Mutating a nanobody against a FeS cluster biogenesis protein

The target is a FeS cluster biogenesis domain-containing protein from Bacilli: MELTFSDAVIQKLNHYLKADTKIVLDFDDGVGPFSDAATCTLDASFNLDFVRPDQLTDEFNDTIKSNLGTVYVKKYSKDQMNPKMVMELNPKNLTYVLKGDSGILDENVQVINLQNQ

The starting binder is a nanobody, numbered sequentially rather than by an antibody scheme: QVQLVETGGGLVQTGGSLRLSCKASGRPLSIFVMGWFRQAPGKERDFVAKISRSGSSTTYADSVKGRFTISRDNASNMVYLLMNNLKPEDTAVYYCAATYLIEGGLTGVEDYQYWGQGTQVTVSS

A model of the two together, with the target as the first chain:
Amino acid sequence: MELTFSDAVIQKLNHYLKADTKIVLDFDDGVGPFSDAATCTLDASFNLDFVRPDQLTDEFNDTIKSNLGTVYVKKYSKDQMNPKMVMELNPKNLTYVLKGDSGILDENVQVINLQNQ
Amino acid sequence: QVQLVETGGGLVQTGGSLRLSCKASGRPLSIFVMGWFRQAPGKERDFVAKISRSGSSTTYADSVKGRFTISRDNASNMVYLLMNNLKPEDTAVYYCAATYLIEGGLTGVEDYQYWGQGTQVTVSS
């Protein structure tokens, strides 16, 4: 399972990318320390989180490969993913779009830098 | 997808200086960590220096520390290696390299996805 970040996305995210940065692709179902959902699964969507190594918790128990390195995921969230995925920037509104082989998986991925907590 | 072309190699006397240039084309340089490697005759390709995407952090091999300076100009898609106080053991083919990876280290050949053809540096005694 692979995630490719487009050049435009990498350029926009550059200032979050430190040598020890861990990347999390979180299907935000209200579970885990990085949830932005108000404990309601009806608002579930993908978050792309940038965290320190010490912030990474046990529910992120699986990985996928990417062109930026390892991406951490909740193992069961792979059911919401495709074998090959791309994260792109919508040029009209500058939102982050997660695409898979089956089409668009999320039109507005929330990008969250948690490293300064 | 990205092409890297090194220039500036040549013959130089011991104690001399040389500046290598690496021009990237096809993609913005700013998305890559950039490195210089070198390969002496009969040896493996060894790490020389790397520079972060923004240019704010640099790392050098111990053998070149204090003599070599890596820099980048993302606006012109250029990476440089300024080599001062050159020694005969610096004689090698020098390669510019690029990687997307953010994981630590990035001093191994296997960490870099894109490579130039190299430029020869020969330091005479």

All structures and binding outcomes described here are computed, not measured.

Q: Is Pro28Thr, in the binder's CDR1 loop, bad news for predicted binding?

A: No, neither good nor bad. Proline rests against target Gln11, and threonine does the same, which suggests that this contact does not require the proline ring. The template, meaning the best design so far, remains the starting nanobody.

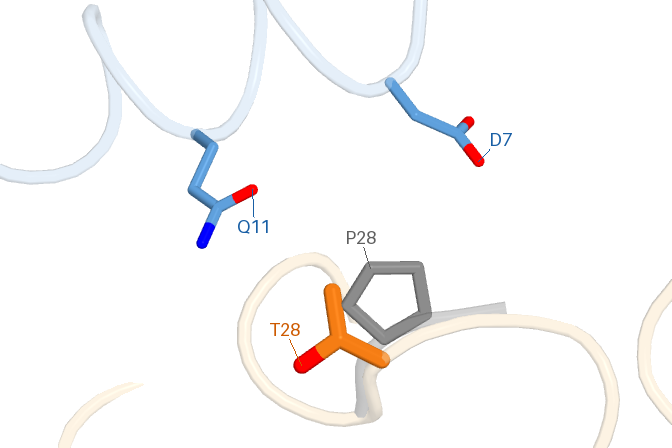
Pro28Thr near target Asp7 and Gln11, with the old side chain gray, the new one orange and target residues blue. Each close-up shows one of several predicted models, with close polar atoms joined by dashes; some don't hold up in repeat predictions, and the text doesn't count them.

Q: Would the CDR3 mutant Tyr100Asn be expected to bind less well than the template?

A: Yes, less well. Tyrosine lies against target Ile10 and Asn67, whereas the mutant cannot be placed reliably on the target. Asparagine may be too short to replace the ring's packing with a useful contact of its own. The template keeps Tyr100.

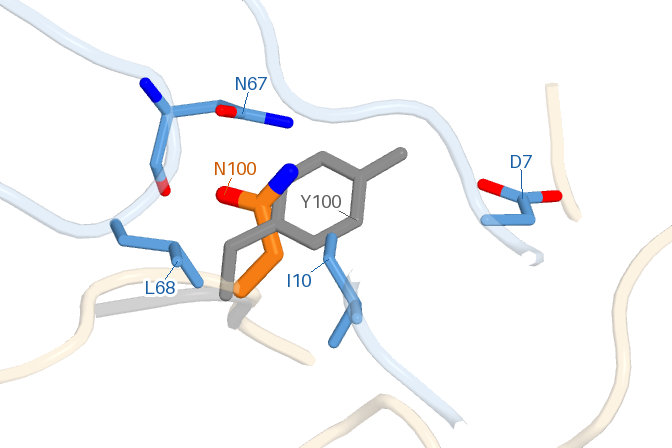
Tyr100Asn laid onto the template's pose, near target Ile10 and Asn67.

Q: What is the modelled effect of Leu101Ala, in CDR3, on binding?

A: Unfavourable: predicted binding suffers, so leucine stays. It only grazes target Asn67, Leu68 and Gly69, yet trimming it to alanine leaves the binding arrangement uncertain. Such light contacts do not readily explain the loss.

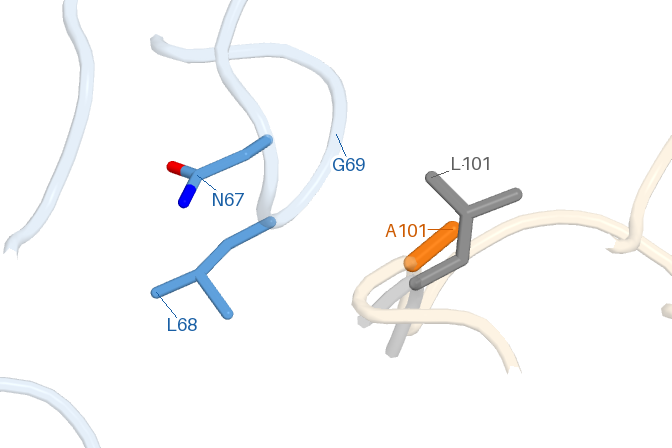
Leu101Ala beside target Asn67, Leu68 and Gly69.

Q: How would you describe the impact of Ile102Lys, in CDR3, on predicted binding?

A: Negative, most likely. Isoleucine nestles against target Leu17, Thr21 and Ile23, and its backbone hydrogen-bonds to that of target Leu68. The lysine mutant has no dependable placement, plausibly because a charge is costly to bury in this largely nonpolar patch. The template is unchanged.

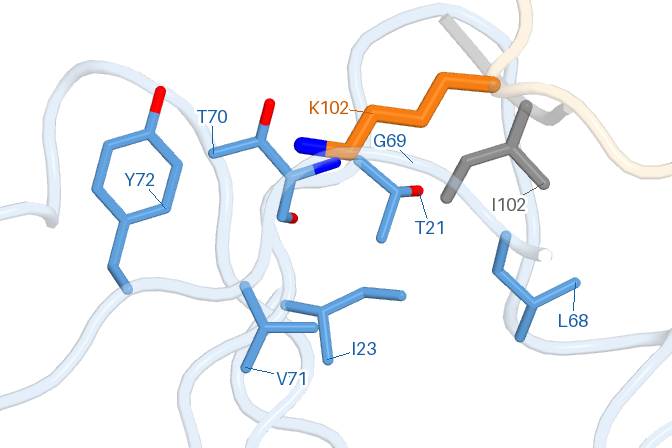
Ile102Lys overlaid on the template's pose, with target Thr21, Ile23 and Leu68.

Q: Does Tyr100Gln, in CDR3, spell bad news for binding in the model?

A: No, it is good news for predicted binding, and this mutant becomes the template. Tyrosine's packing against target Ile10 and Asn67 gives way to a hydrogen bond with Asn67. Glutamine is a methylene longer than asparagine, which may let its amide reach a partner that the shorter one cannot. The gain comes even though binder Arg53 stops packing against target Asn14, and binder Ile102 against target Thr21.

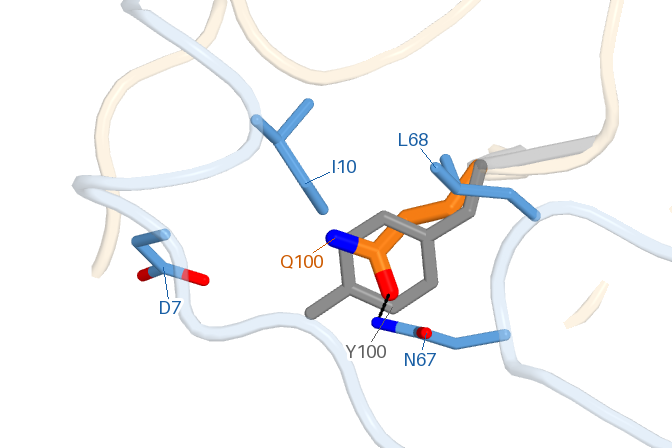
Tyr100Gln with target Asp7, Ile10, Asn67 and Leu68.

Q: Would the CDR3 mutant Ile102Trp be predicted to bind less well than the template?

A: Yes, far less well, and it is dropped. In this template, isoleucine fits against target Leu17, Ala19, Ile23 and Leu68, retaining its backbone hydrogen bond. No credible complex emerges with tryptophan. Being hydrophobic is apparently not enough, and the large indole probably crowds the site.

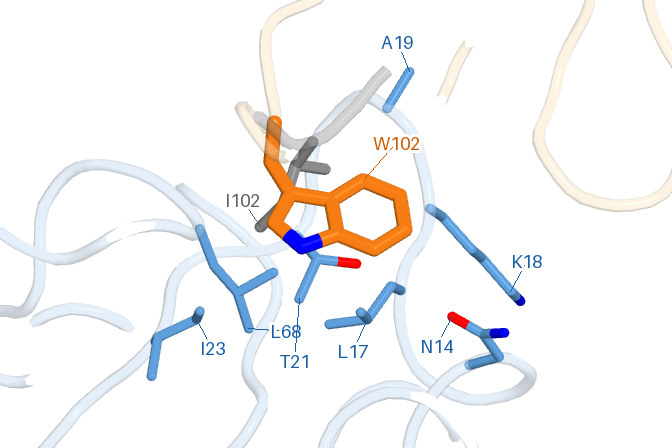
Ile102Trp set on the template's pose, among target Leu17, Ala19, Ile23 and Leu68.

Q: How would you characterise the effect of Gln100Phe, in CDR3, on binding?

A: Strongly unfavourable: computed binding suffers greatly. Glutamine hydrogen-bonds to target Asn67, which a phenylalanine side chain cannot do, and the mutant's position on the target is unresolved. Losing the polar group and adding a rigid ring could both contribute. Gln100 stays in the template.

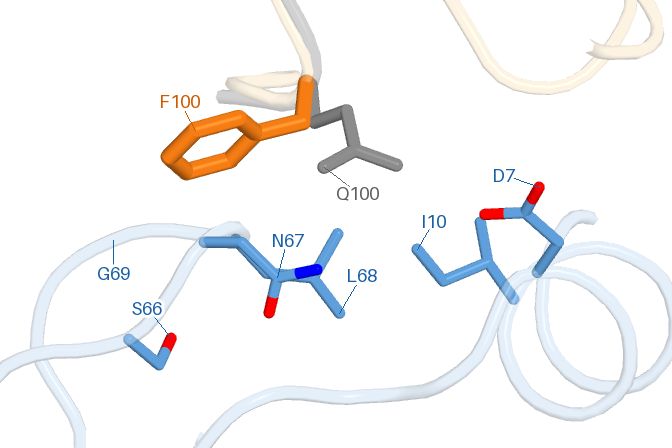
Gln100Phe superimposed on the template's pose, near target Ile10, Ser66 and Asn67.

Q: What impact would you expect Glu103Gly, in CDR3, to have on binding?

A: Very negative, the prediction says. In this template, glutamate leans on target Ala19, while the glycine mutant finds no well-defined fit. That modest contact hardly accounts for so large a loss, although glycine might also make the loop too flexible. Glutamate is retained.

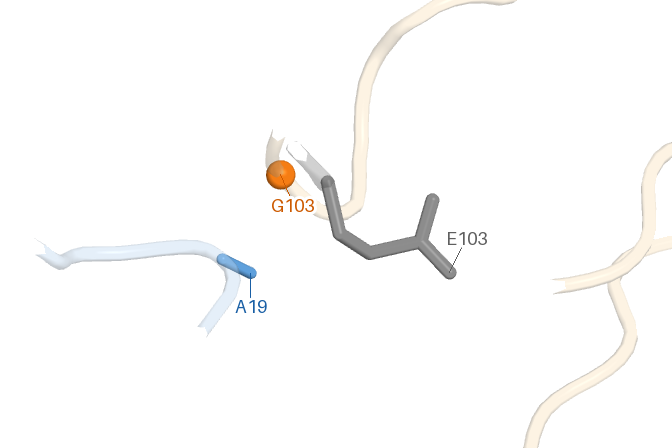
Glu103Gly laid onto the template's pose, beside target Ala19.

Q: Is Ser54Asp, in CDR2, bad news for the binder's computed affinity?

A: No, it is good news: predicted binding improves, and Asp54 joins Gln100 in the template. Neither serine nor aspartate holds a consistent contact with the target here. The added negative charge could act at a distance, but the contacts themselves leave the gain unexplained.

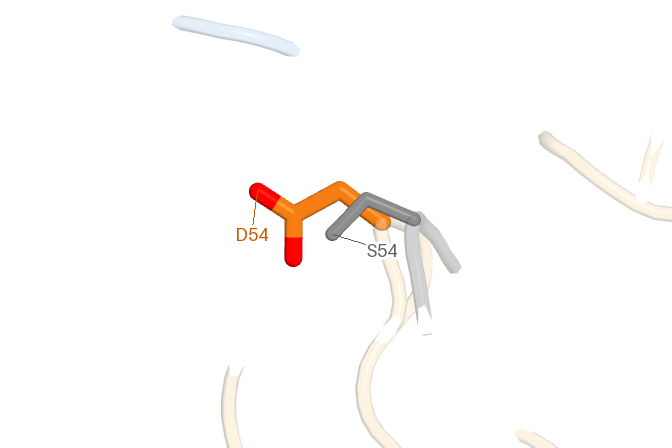
Ser54Asp, with no target residue near enough to be drawn.

Q: Would the CDR3 mutant Gln100Tyr be expected to bind less well than this template?

A: Yes, much less well, so glutamine remains. Restoring tyrosine removes the amide that hydrogen-bonds to target Asn67, and the mutant cannot be positioned with confidence. The direction agrees with the earlier preference for glutamine. The size of the loss is harder to explain, since the starting nanobody does accommodate tyrosine.

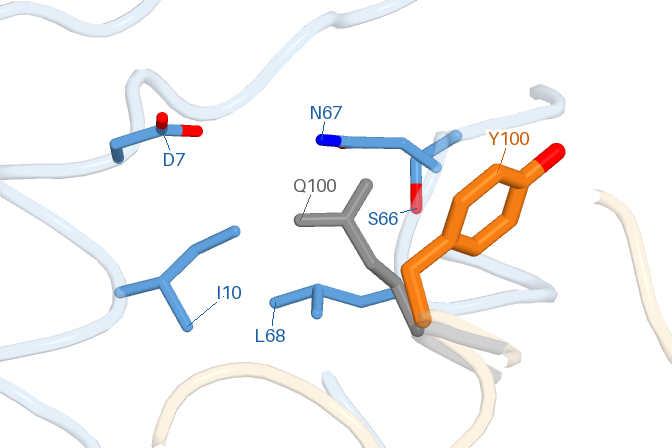
Gln100Tyr overlaid on the template's pose, with target Ile10, Asn67 and Leu68.

Q: What is the computed effect of Glu103Val, in CDR3, on binding?

A: Highly unfavourable: predicted binding falls sharply. The template's glutamate now hydrogen-bonds to target Thr70, including its backbone. Valine's short, nonpolar side chain cannot accept hydrogen bonds, which may be why no convincing bound arrangement appears. The mutation is not kept.

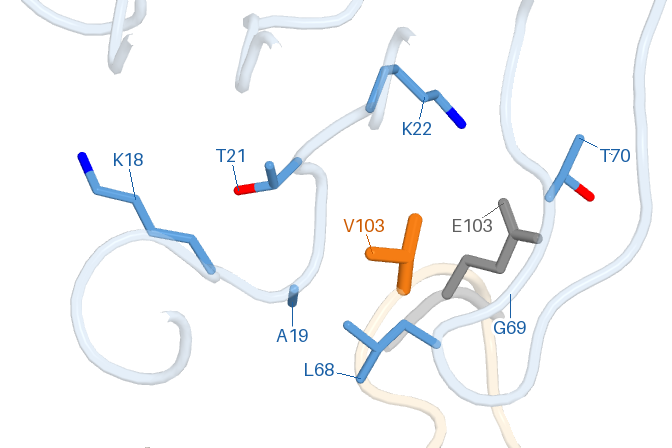
Glu103Val near target Ala19, Gly69 and Thr70.

Q: How would you describe the impact of Leu101Gln, in CDR3, on modelled binding?

A: Negligible, most likely, and the template keeps leucine. Both side chains just brush target Asn67, Leu68 and Gly69. Nearby, binder Glu103 gains packing against target Gly69 and Thr70, while binder Ile102 loses its packing against target Leu68. Taken with the alanine result, this suggests that side-chain size matters more here than polarity.

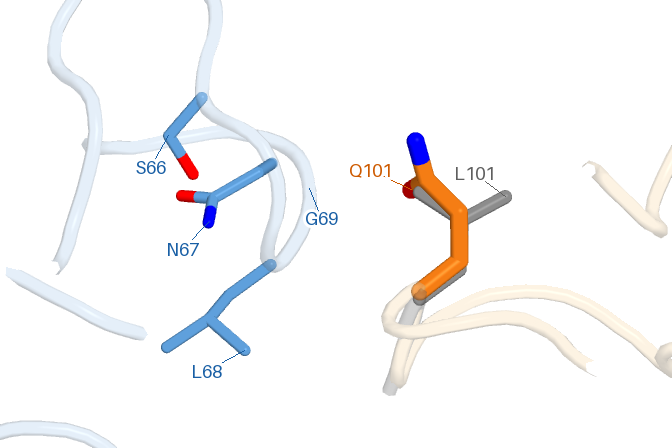
Leu101Gln alongside target Ser66, Asn67, Leu68 and Gly69.

Q: Would Ile31Tyr, in CDR1, be bad news for predicted binding?

A: Yes, very bad news. Isoleucine sits against Asp7, Ile10 and Gln11 on a helical stretch of the target. With tyrosine, the nanobody has no reliable placement, perhaps because a long aromatic side chain cannot tuck in where a compact, branched one does. Isoleucine stays.

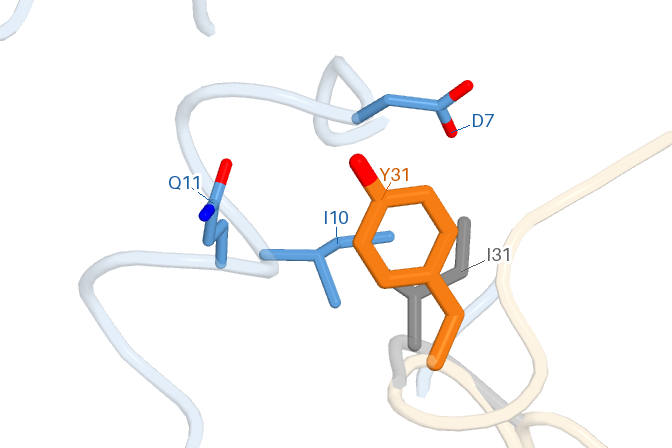
Ile31Tyr with target Asp7, Ile10 and Gln11.

Q: Is the CDR1 mutant Ile31Lys predicted to bind less well than the template?

A: Yes, far less well, and it is set aside. Lysine could in principle pair with target Asp7, but no trustworthy complex is obtained. The likelier need at this position is nonpolar packing, which isoleucine supplies against target Ile10 and its neighbours Asp7 and Gln11.

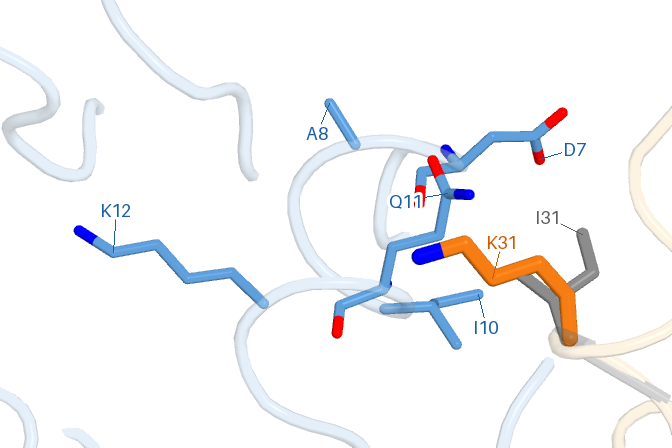
Ile31Lys set on the template's pose, near target Asp7, Ile10, Gln11 and Lys12.

Q: How would you characterise the effect of Glu103Ile, in CDR3, on binding?

A: Very unfavourable: modelled binding suffers badly. Isoleucine lacks the carboxylate of the glutamate that hydrogen-bonds to target Thr70, and the mutant's binding mode is unclear. As with valine, a branched hydrocarbon seems a poor substitute for a flexible, polar side chain. The template keeps Glu103.

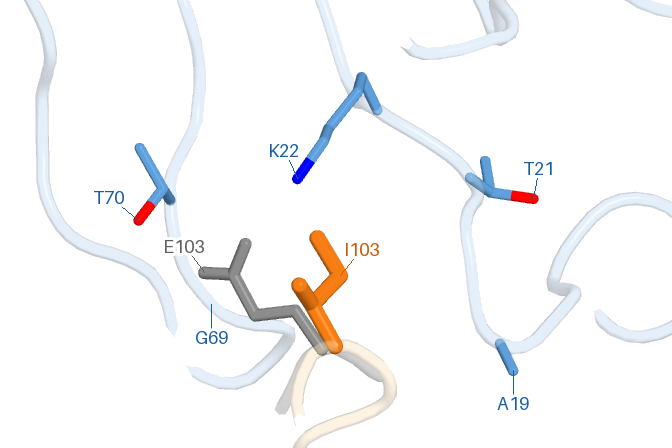
Glu103Ile superimposed on the template's pose, beside target Ala19, Gly69 and Thr70.

Q: What impact is Arg53Leu, in CDR2, expected to have on binding?

A: Strongly positive, most likely, and this mutant becomes the template. Arginine only skims target Asn14 and Leu68, whereas leucine packs against Asn14 and Leu17. A compact hydrophobic group probably suits the surface around target Leu17 better than a long, charged one.

Other contacts change too. Binder Asp54 now rests against target His15 and forms a salt bridge with target Lys18, and binder Glu103 gains packing with target Gly69. Binder Gln100 loses its hydrogen bond to target Asn67, so that bond appears dispensable in this setting. The benefit may come from these adjustments as well as from leucine's own contacts.

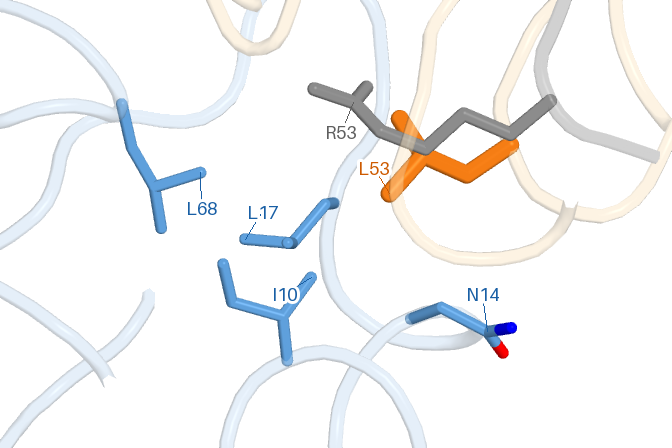
Arg53Leu among target Ile10, Asn14, Leu17 and Leu68.

Q: Is Leu53Trp, in CDR2, bad news for modelled binding?

A: Yes, very bad news, so leucine is retained. Tryptophan still packs against target Asn14 and Leu17 and also reaches Leu68. However, the nanobody shifts on the target, and binder Asp54 loses both its packing with target His15 and its salt bridge with target Lys18. The bulkier ring seems to gain contact at its neighbour's expense.

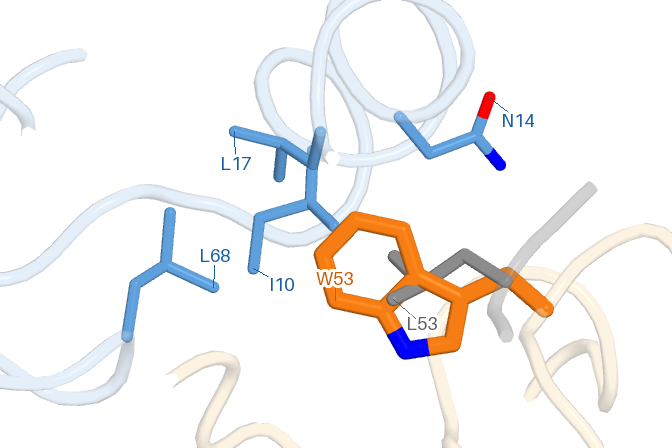
Leu53Trp with target Ile10, Asn14, Leu17 and Leu68.

Q: With Leu53 now in the binder, would the CDR1 mutant Ile31Tyr be expected to bind less well than the template?

A: Yes, once again far less well, and it is dropped. Isoleucine still lies against target Asp7, Ile10 and Gln11, and tyrosine again leaves the complex ill-defined. The change in CDR2 apparently does nothing to make room for a ring here.

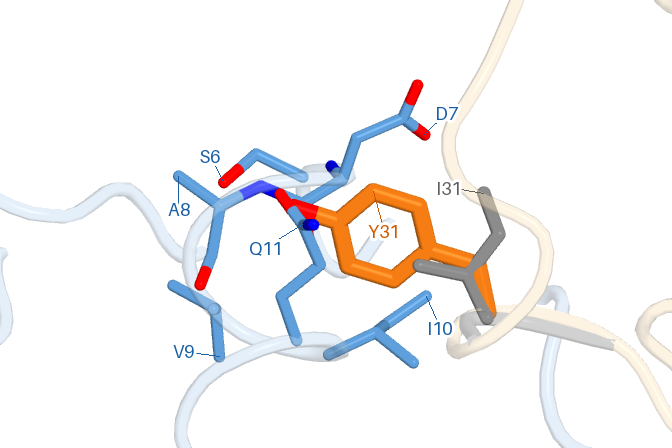
Ile31Tyr laid onto the template's pose, near target Asp7, Ile10 and Gln11.

The best design overall carries Arg53Leu, Ser54Asp and Tyr100Gln. It is predicted to bind far better than the starting nanobody, with moderate confidence in the modelled interface.

Its sequence is: QVQLVETGGGLVQTGGSLRLSCKASGRPLSIFVMGWFRQAPGKERDFVAKISLDGSSTTYADSVKGRFTISRDNASNMVYLLMNNLKPEDTAVYYCAATQLIEGGLTGVEDYQYWGQGTQVTVSS

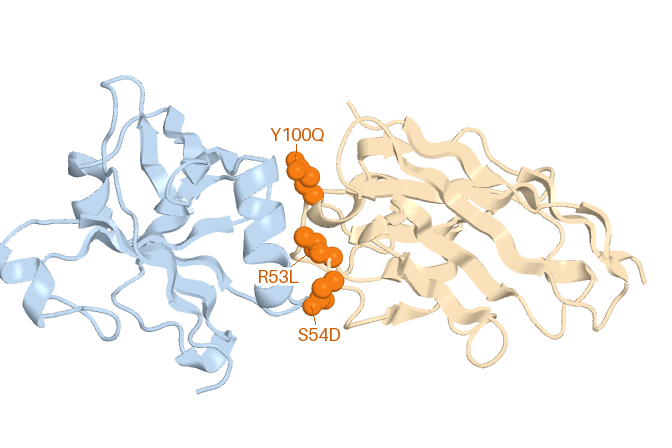
The whole final complex, with the target pale blue, the binder pale orange and the side chains changed by Arg53Leu, Ser54Asp and Tyr100Gln as orange spheres.

The predictions favour a binder that covers the target's helical surface from Asp7 to His15, the nonpolar patch around Leu17 and Ile23, and the stretch from Leu68 to Thr70. Medium-sized aliphatic side chains fare best at the main packing positions: binder Ile31 against target Asp7, Ile10 and Gln11, binder Leu53 against target Asn14 and Leu17, and binder Ile102 against target Leu17, Ile23 and Leu68, with a backbone hydrogen bond to the last.

Around these, the predictions favour acidic side chains, with binder Glu103 hydrogen-bonding to target Thr70 and binder Asp54 pairing with target Lys18, although aspartate's benefit appears before that salt bridge does. Glutamine is the preferred residue among those tried at binder position 100, even though its hydrogen bond is absent from the final model. Binder Arg27 forms a salt bridge with target Asp7, and binder Ser30 and Ser56 hydrogen-bond to target Asn14 and Lys18 respectively, but no mutant tests their importance. The binder tolerates threonine at 28 and glutamine at 101 without gain.

The changes to avoid in the binder, by these predictions, are large aromatic rings at 31, 53, 100 and 102, positive charges at 31, 53 and 102, shortening to asparagine at 100 or alanine at 101, and exchanging Glu103 for glycine or a branched hydrophobic residue.